The binder covered a patch of helices and adjoining loops on an excisionase family DNA-binding protein from Mycobacteriaceae, a surface where charged side chains lay among methionines, prolines and aromatic rings. The binder was a 116-residue nanobody, numbered here sequentially rather than by an antibody scheme. All structures and binding effects were computed, and experiments might tell a different story.

Target sequence: MANTWLMATEAADHAKVSTWTIREAVKQGELPAYAVGRSGRQYRLRVQDVDDWMMSRAWEPEWARPQNL

Starting design: EVQLVESGGGLVQAGGSLGLSCSASGLTVRSAVNGWYRQAPGKQREFVANIFRSGALAYADTVKGRFTISRDNAKNTVYLQMNSLKPEDTAVYYCSSNVSIDYGYWGQGTLVTVSS

Folding the sequences together gives this model.
Amino acid sequence: MANTWLMATEAADHAKVSTWTIREAVKQGELPAYAVGRSGRQYRLRVQDVDDWMMSRAWEPEWARPQNL
Amino acid sequence: EVQLVESGGGLVQAGGSLGLSCSASGLTVRSAVNGWYRQAPGKQREFVANIFRSGALAYADTVKGRFTISRDNAKNTVYLQMNSLKPEDTAVYYCSSNVSIDYGYWGQGTLVTVSS
Repeated sequence: MANTWLMATEAADHAKVSTWTIREAVKQGELPAYAVGRSGRQYRLRVQDVDDWMMSRAWEPEWARPQNL
Repeated sequence: EVQLVESGGGLVQAGGSLGLSCSASGLTVRSAVNGWYRQAPGKQREFVANIFRSGALAYADTVKGRFTISRDNAKNTVYLQMNSLKPEDTAVYYCSSNVSIDYGYWGQGTLVTVSS
């Protein structure tokens, strides 16, 4: 696949979430990211990890899963 | 018919170690995204760790370097090794398995108490 690596903006478009959501998930350690460049401030995401992260965020009605209090 | 059963919880002294297991039936852990979450009394459930289908690992900052998630596909079991435990790690720990956007499952939880 030509797009196995994504920038944060591309991951956001792929997952249909805001870029802020992607960056927060990376910052919180929920979404694996791979540093690029000399400063390490830039990173790339693997498409398959974005898909798995979306699965792990698991859509659920607030009442259907124990993560709601 | 899907079940996730956590075990290994208990009382442990601060600085100690504890290993949790999550035994799955009705799904194949190899084909799922597997994770651990925890909930302390009066707090929201929080992410602890995930192991992705690719084998990629994700950890909450509060546990990085201390906790290790792994899985044994032959035993259909997911593990969380917890080292250097702190009283703040006291919580009910839940395992999760997500097989698609629409199908995710949780265990009933196992209590970990870390005494000071």

At the start, the binder's CDR2 lay across target Gly29, Glu30 and Pro32 and the helix containing Asp49 through Ser56. CDR1 and CDR3 touched the same helix, while framework residues Tyr37 and Phe47 met target Ser56 and Glu30, respectively. Each mutant carried one or two swaps in the incumbent, the best binder so far, and was compared with it.

For p.Asn98Ala in CDR3, the model expected binding to rise. Alanine kept the asparagine's contact with target Met55, and the backbone of nearby binder Ser100 gained a hydrogen bond to target Trp59. A small nonpolar side chain probably suited the methionine better than an amide, which is costly to strip of water. This mutant became the incumbent.

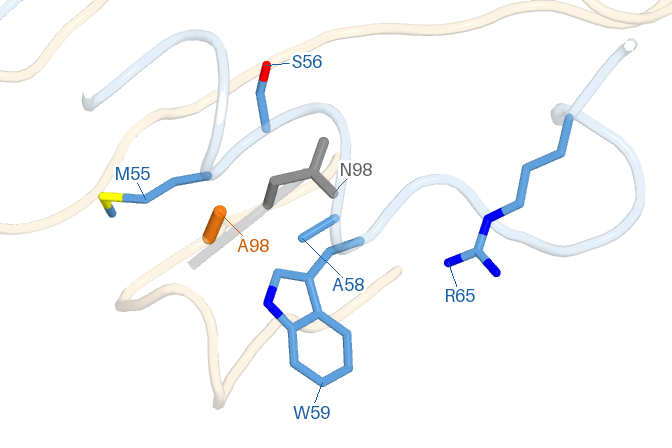
The p.Asn98Ala swap near target Met55, Ser56 and Trp59, with the old side chain gray, the new one orange and target residues blue. Only one of the repeated predictions is pictured each time, with dashes for its possible hydrogen bonds; the discussion ignores those that don't recur across predictions.

Next, p.Arg53Tyr in CDR2 was examined. Predicted binding was greatly diminished, and the swap was dropped. Arg53 had rested against target Asp52 and Met55, holding the aspartate through both a salt bridge and a backbone hydrogen bond. The mutant could not be placed reliably on the target, plausibly because a neutral ring could not replace the charge pair.

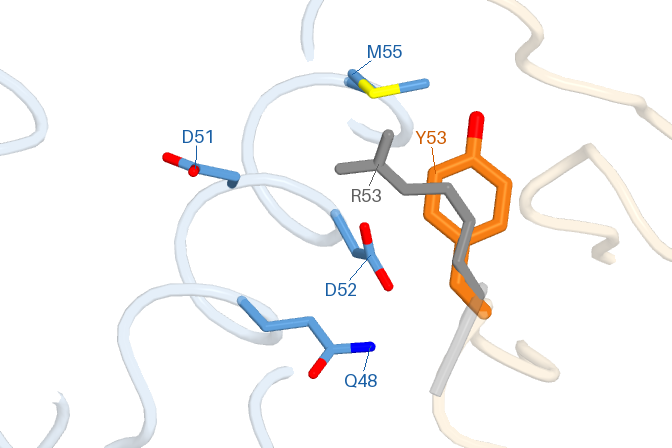
The p.Arg53Tyr swap beside target Gln48, Asp51, Asp52 and Met55.

Applied to the incumbent, the CDR2 pair p.Asn50Arg and p.Ala56Arg strongly disfavored predicted binding. Binder Asn50 had only grazed target Ser56, and Ala56 had leaned on target Pro32. No dependable arrangement emerged with the arginines. Two long, charged side chains may have crowded these sites, though their effects could not be separated. Neither was kept.

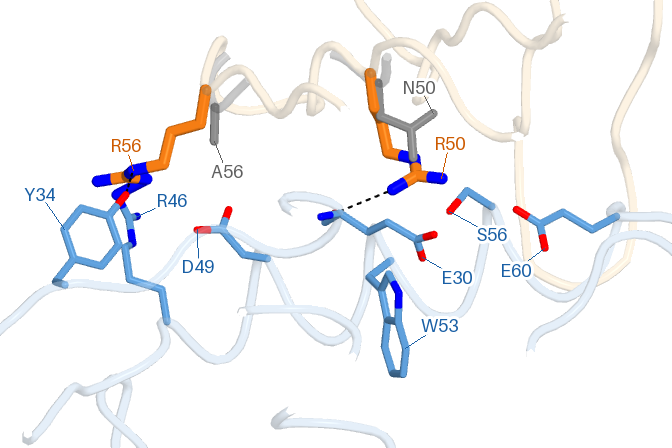
The p.Asn50Arg and p.Ala56Arg swaps among target Glu30, Tyr34, Arg46, Asp49 and Ser56.

With p.Ala56Val and p.Tyr59Thr, both in CDR2, modelled binding went up. Valine stayed against target Pro32, perhaps offering its ring more nonpolar surface. Threonine preserved the backbone-to-backbone hydrogen bond with target Gly29, which needed no aromatic side chain. Elsewhere, binder Val33 regained contact with target Met55, and binder Ser54 lost its hydrogen bond to target Asp49. Both swaps were carried forward, with the credit unresolved.

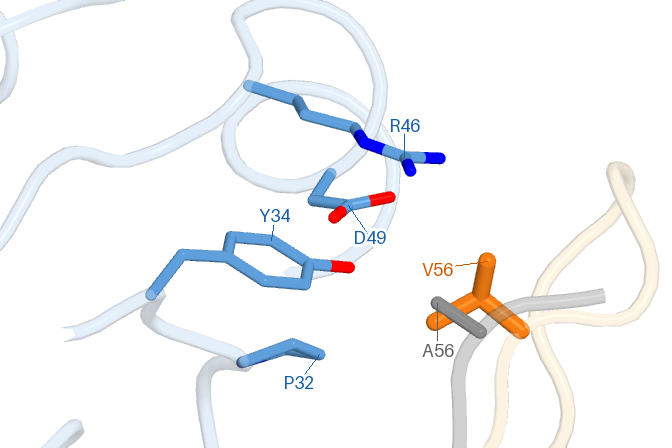
The p.Ala56Val swap near target Pro32, Tyr34, Arg46 and Asp49.

When the binder underwent p.Tyr103Thr in CDR3, its complex was predicted to form about as readily. The tyrosine's glancing contact with target Trp59 gave way to a backbone hydrogen bond, and binder Ile101 picked up contact with target Met55. These additions brought no clear benefit, for reasons the contacts did not reveal, and the incumbent stayed.

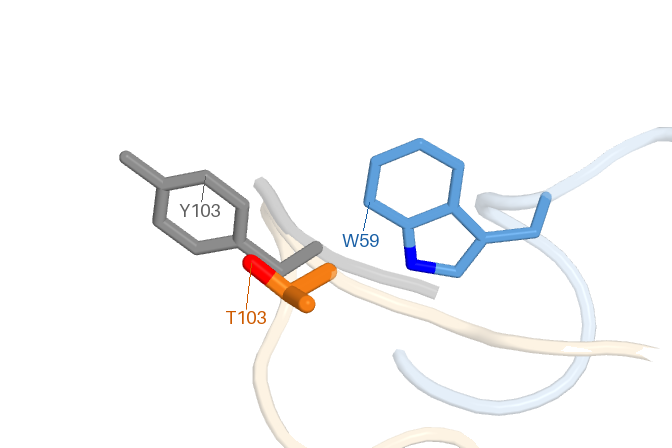
The p.Tyr103Thr swap beside target Trp59.

For p.Val33Ile in CDR1 with p.Phe52Val in CDR2, the model expected binding to fall steeply. The binder sat differently on the target. Phe52 had nestled among target Pro32, Asp49, Asp52 and Trp53, whereas valine kept only Asp52 and met Met55 and Ser56 instead. Binder Ile33 added target Asp51 to that position's contacts with Asp52 and Met55. Losing a ring that spanned loop and helix may have unseated the binder, but neither swap was tested alone. Both were discarded.

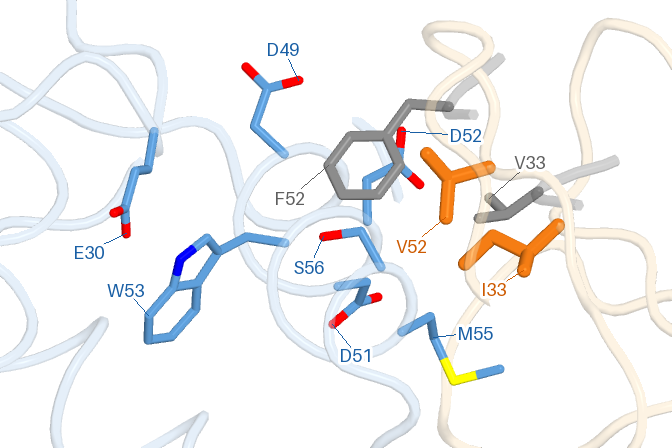
The p.Val33Ile and p.Phe52Val swaps with target Asp49, Asp51, Asp52, Trp53 and Met55.

The CDR3 swaps p.Ile101Val and p.Tyr103Leu were examined together. Computed binding was essentially unaffected, so the incumbent remained. Ile101 had touched target Met54 and Ala58 and made a backbone hydrogen bond to Trp59, while valine settled against target Met55 instead. Leu103 made no lasting contact where tyrosine had brushed target Trp59. This stretch of the loop appeared tolerant of change.

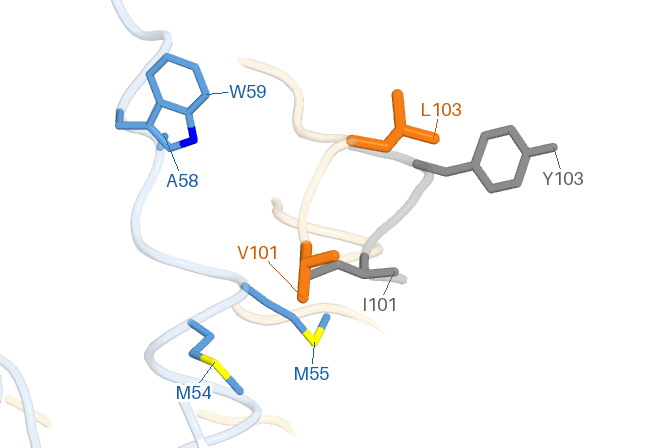
The p.Ile101Val and p.Tyr103Leu swaps near target Met54, Met55, Ala58 and Trp59.

Introduced into the incumbent, p.Ala58Ser in CDR2 and p.Ala98Asn in CDR3 disfavored binding in the model. Binder Ala58 had lain against target Glu30 and Pro32. Serine kept the proline contact and hydrogen-bonded to the target backbone at Gly29 and Glu30, while binder Phe47 reached Gly29. Asn98 retained target Met55 but traded Trp59 for Ser56. Because this undid the earlier favorable swap, the serine was not necessarily at fault, but its new bonds did not rescue the pair. Neither swap was adopted.

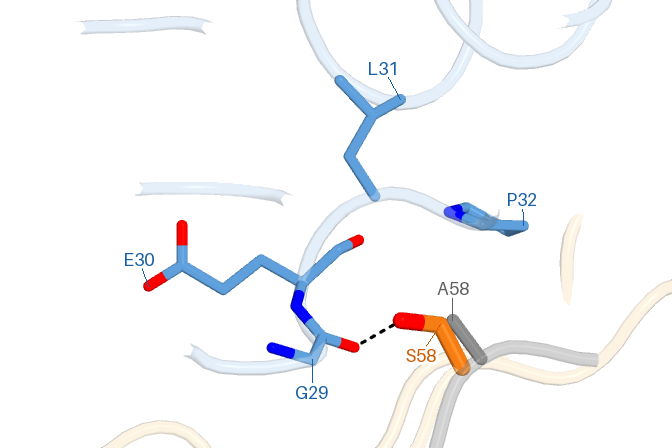
The p.Ala58Ser swap alongside target Gly29, Glu30, Leu31 and Pro32.

With p.Phe52Leu and p.Val56Ile in CDR2, predicted binding went down sharply. Both original side chains had pressed on target Pro32, with the phenylalanine also reaching Asp49, Asp52 and Trp53. The mutant had no trustworthy placement and was set aside. Both replacements were hydrophobic, which suggested that shape mattered here as well as greasiness.

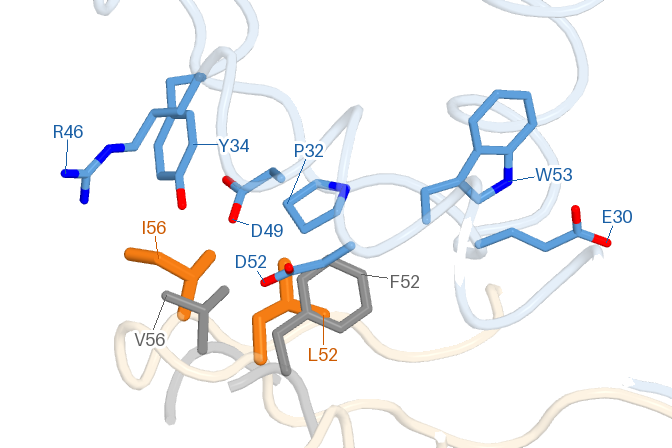
The p.Phe52Leu and p.Val56Ile swaps around target Pro32, Tyr34, Asp49, Asp52 and Trp53.

When the binder took on p.Ile101Leu and p.Gly104Val in CDR3, the complex was expected to form more readily. The binder shifted on the target. Leu101 lay against target Met54 and Met55 rather than Met54 and Ala58, and its backbone hydrogen bond moved from target Trp59 to Arg57. Val104 rested on that arginine, where glycine had only skimmed Trp59. In the framework, Tyr37 gained contact with target Ala58, and Trp106 moved from target Pro61 to Pro66. Better nonpolar fit may have explained the joint gain, and this mutant became the incumbent.

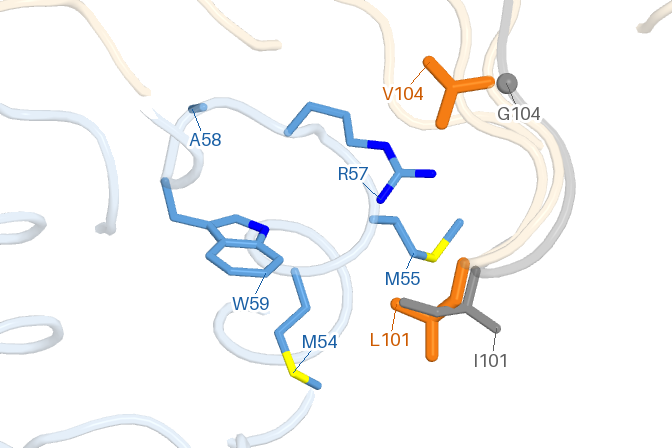
The p.Ile101Leu and p.Gly104Val swaps with target Met54, Met55, Arg57, Ala58 and Trp59.

For p.Phe52Tyr with p.Arg53Gly in CDR2, the model expected a large fall in binding. Both original residues had gripped target Asp52, and the mutant yielded no convincing complex. Glycine could supply neither the salt bridge nor the arginine's side-chain packing, a likely cost, although the tyrosine's hydroxyl might also have contributed. The incumbent stood.

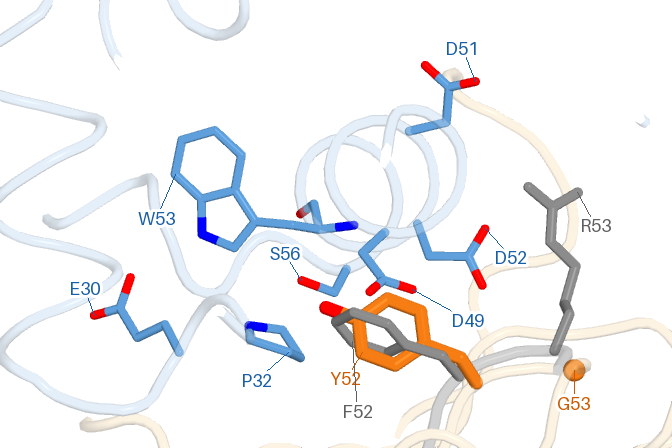
The p.Phe52Tyr and p.Arg53Gly mutant laid onto the earlier design's pose, near target Glu30, Pro32, Asp52 and Trp53.

Then p.Phe52Tyr was examined with another CDR2 swap, p.Thr59Ile. Predicted binding was diminished, and the pair was left behind. Tyr52 kept all the phenylalanine's packing partners and added a hydrogen bond to the backbone of target Glu30, while Ile59 kept the backbone bond to target Gly29. The contacts did not explain the decline. Burying a hydroxyl or exposing an isoleucine might have carried a cost.

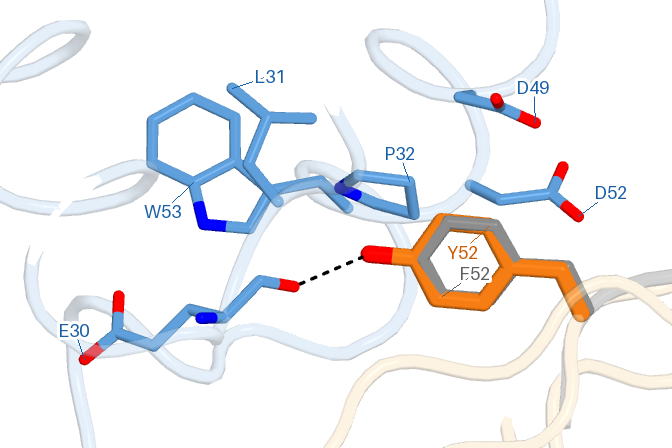
The p.Phe52Tyr swap among target Glu30, Pro32, Asp49, Asp52 and Trp53.

Applied to the incumbent's CDR3, p.Ala98Thr and p.Val104Glu disfavored modelled binding. Thr98 still touched target Met55, and Glu104 replaced packing against target Arg57 with a salt bridge. However, binder Leu101 lost target Met54, and binder Trp106 lost target Pro66. The new charge pair apparently did not repay the lost nonpolar contact, and neither swap was retained.

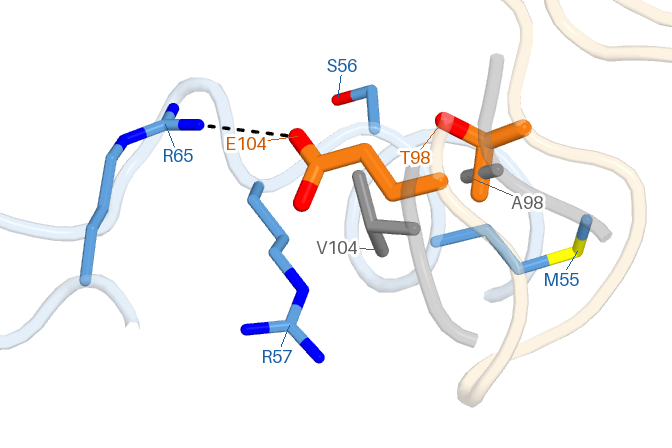
The p.Ala98Thr and p.Val104Glu swaps near target Met55, Ser56, Arg57 and Arg65.

With p.Ala58Asp in CDR2, computed binding went far down. The alanine's methyl group had fitted against target Glu30 and Pro32, whereas the mutant could not be positioned with any certainty. Aspartate probably brought both unwanted bulk and a repelling negative charge next to the glutamate. Alanine stayed.

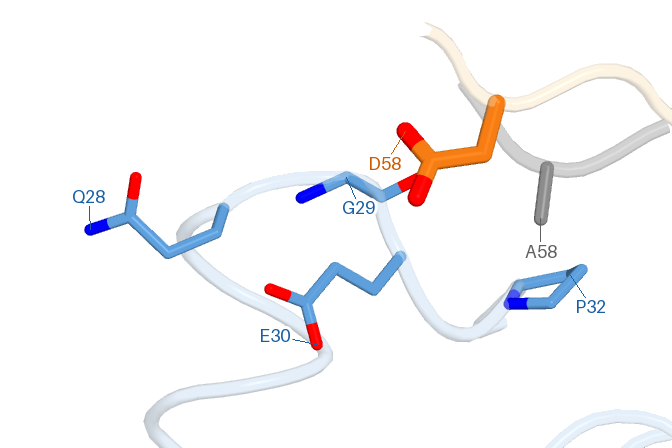
The p.Ala58Asp swap beside target Gln28, Gly29, Glu30 and Pro32.

When the binder underwent p.Arg53Lys in CDR2 and p.Ser100Trp in CDR3, its complex was predicted to form much less readily. Arg53 had paired with target Asp52, and Ser100 had scarcely reached target Met55. No reliable binding mode remained. Lysine kept the charge but lacked arginine's flat, hydrogen-bonding head, and tryptophan added considerable bulk. Either could have been responsible, and both were dropped.

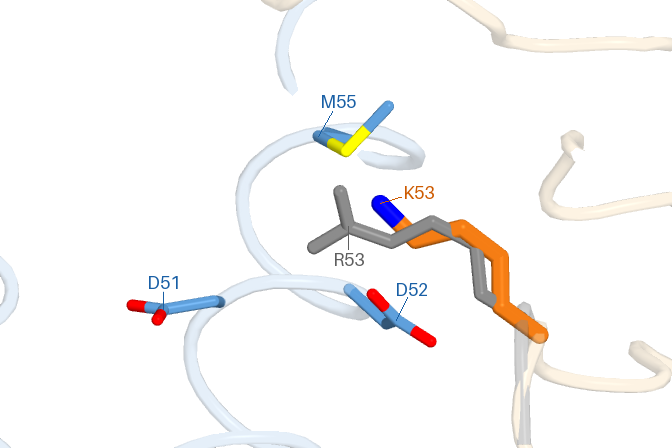
The p.Arg53Lys swap near target Asp51, Asp52 and Met55.

For p.Val33Arg in CDR1 with p.Phe52Val in CDR2, binding was expected to fall heavily. Binder Val33 had sat against target Asp52 and Met55, so an arginine there had an acidic neighbor available, yet the model found no secure placement. Crowding at position 33 or loss of the ring at 52 may have outweighed any attraction. The incumbent was unchanged.

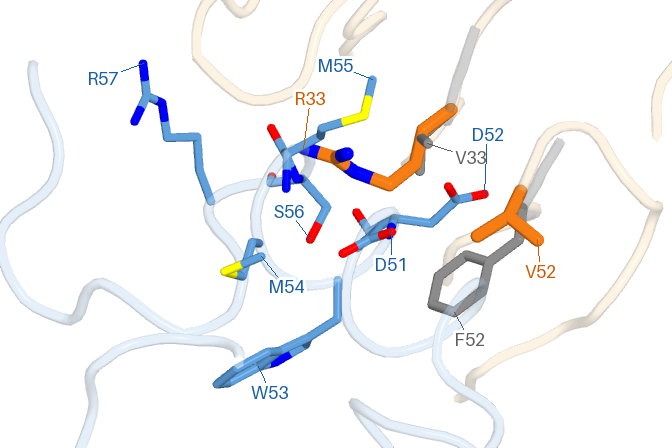
The p.Val33Arg and p.Phe52Val mutant laid onto the earlier design's pose, with target Asp51, Asp52, Trp53 and Met55.

The pairing of p.Phe52Ile in CDR2 and p.Val104Leu in CDR3 was examined. Predicted binding was severely diminished, and the mutant was rejected. Phe52 had bridged target Pro32 and the helix, and Val104 had leaned on target Arg57, but the new complex was too uncertain to read. The result fitted a need for a flat ring at binder position 52, without clearing the leucine.

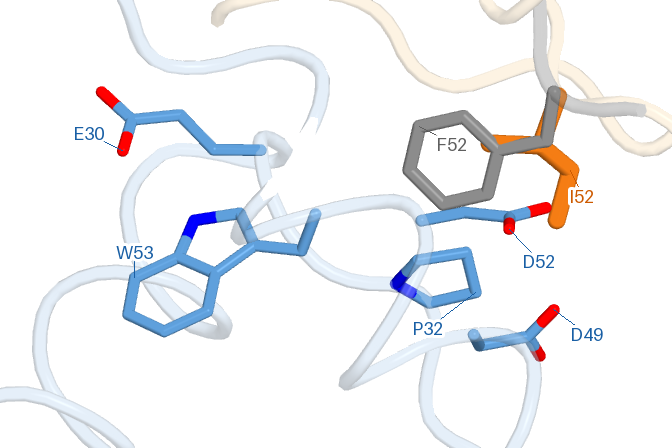
The p.Phe52Ile swap among target Glu30, Pro32, Asp49, Asp52 and Trp53.

Made in the incumbent, p.Val56Ile in CDR2 and p.Leu101Asn in CDR3 disfavored predicted binding. Ile56 still met target Pro32. Asn101 gave up the leucine's packing with target Met54 and Met55 and its backbone bond to Arg57, only brushing Asp51, Met55 and Ala58. Binder Tyr37 also lost its packing against target Ala58. An amide seemed a poor match for the methionines, though the isoleucine's share was unknown. Neither swap was kept.

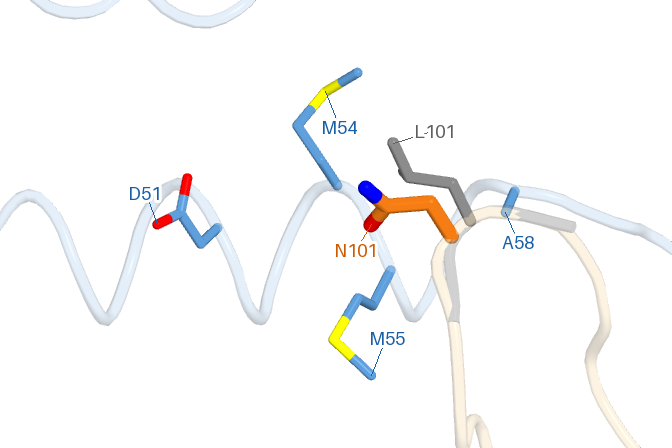
The p.Leu101Asn swap beside target Asp51, Met54, Met55 and Ala58.

The best design overall carried p.Ala56Val, p.Tyr59Thr, p.Asn98Ala, p.Ile101Leu and p.Gly104Val. It was predicted to bind far better than the starting design, and its interface was modelled with confidence.

Final design: EVQLVESGGGLVQAGGSLGLSCSASGLTVRSAVNGWYRQAPGKQREFVANIFRSGVLATADTVKGRFTISRDNAKNTVYLQMNSLKPEDTAVYYCSSAVSLDYVYWGQGTLVTVSS

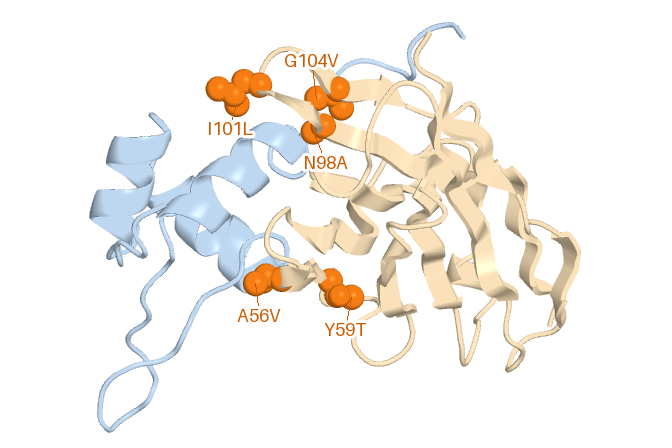
The whole final complex, with the target pale blue, the binder pale orange and side chains that differ from the start as orange spheres.

The predictions favored a binder anchored by CDR2, with Phe52 between target Pro32 and the helix and Arg53 paired with target Asp52. Every mutant that altered either fared worse, although position 52 was never changed alone. Around them, the model preferred compact nonpolar side chains, with Val56 and Ala58 against target Pro32, and Val33 and Ala98 against target Met55. Binder position 59 held target Gly29 through its backbone with every side chain tried. In CDR3, Leu101 on the target's methionines and Val104 on target Arg57 were favored as a pair, while position 103 was permissive.

The predictions argued against an acid at binder position 58 and, less directly, against aliphatic replacements at 52, polar side chains at 98 or 101, and arginines at 33, 50 or 56. An added hydrogen bond or salt bridge was no assurance of better predicted binding, and the favored designs kept the Arg53 charge pair within closely fitted nonpolar packing.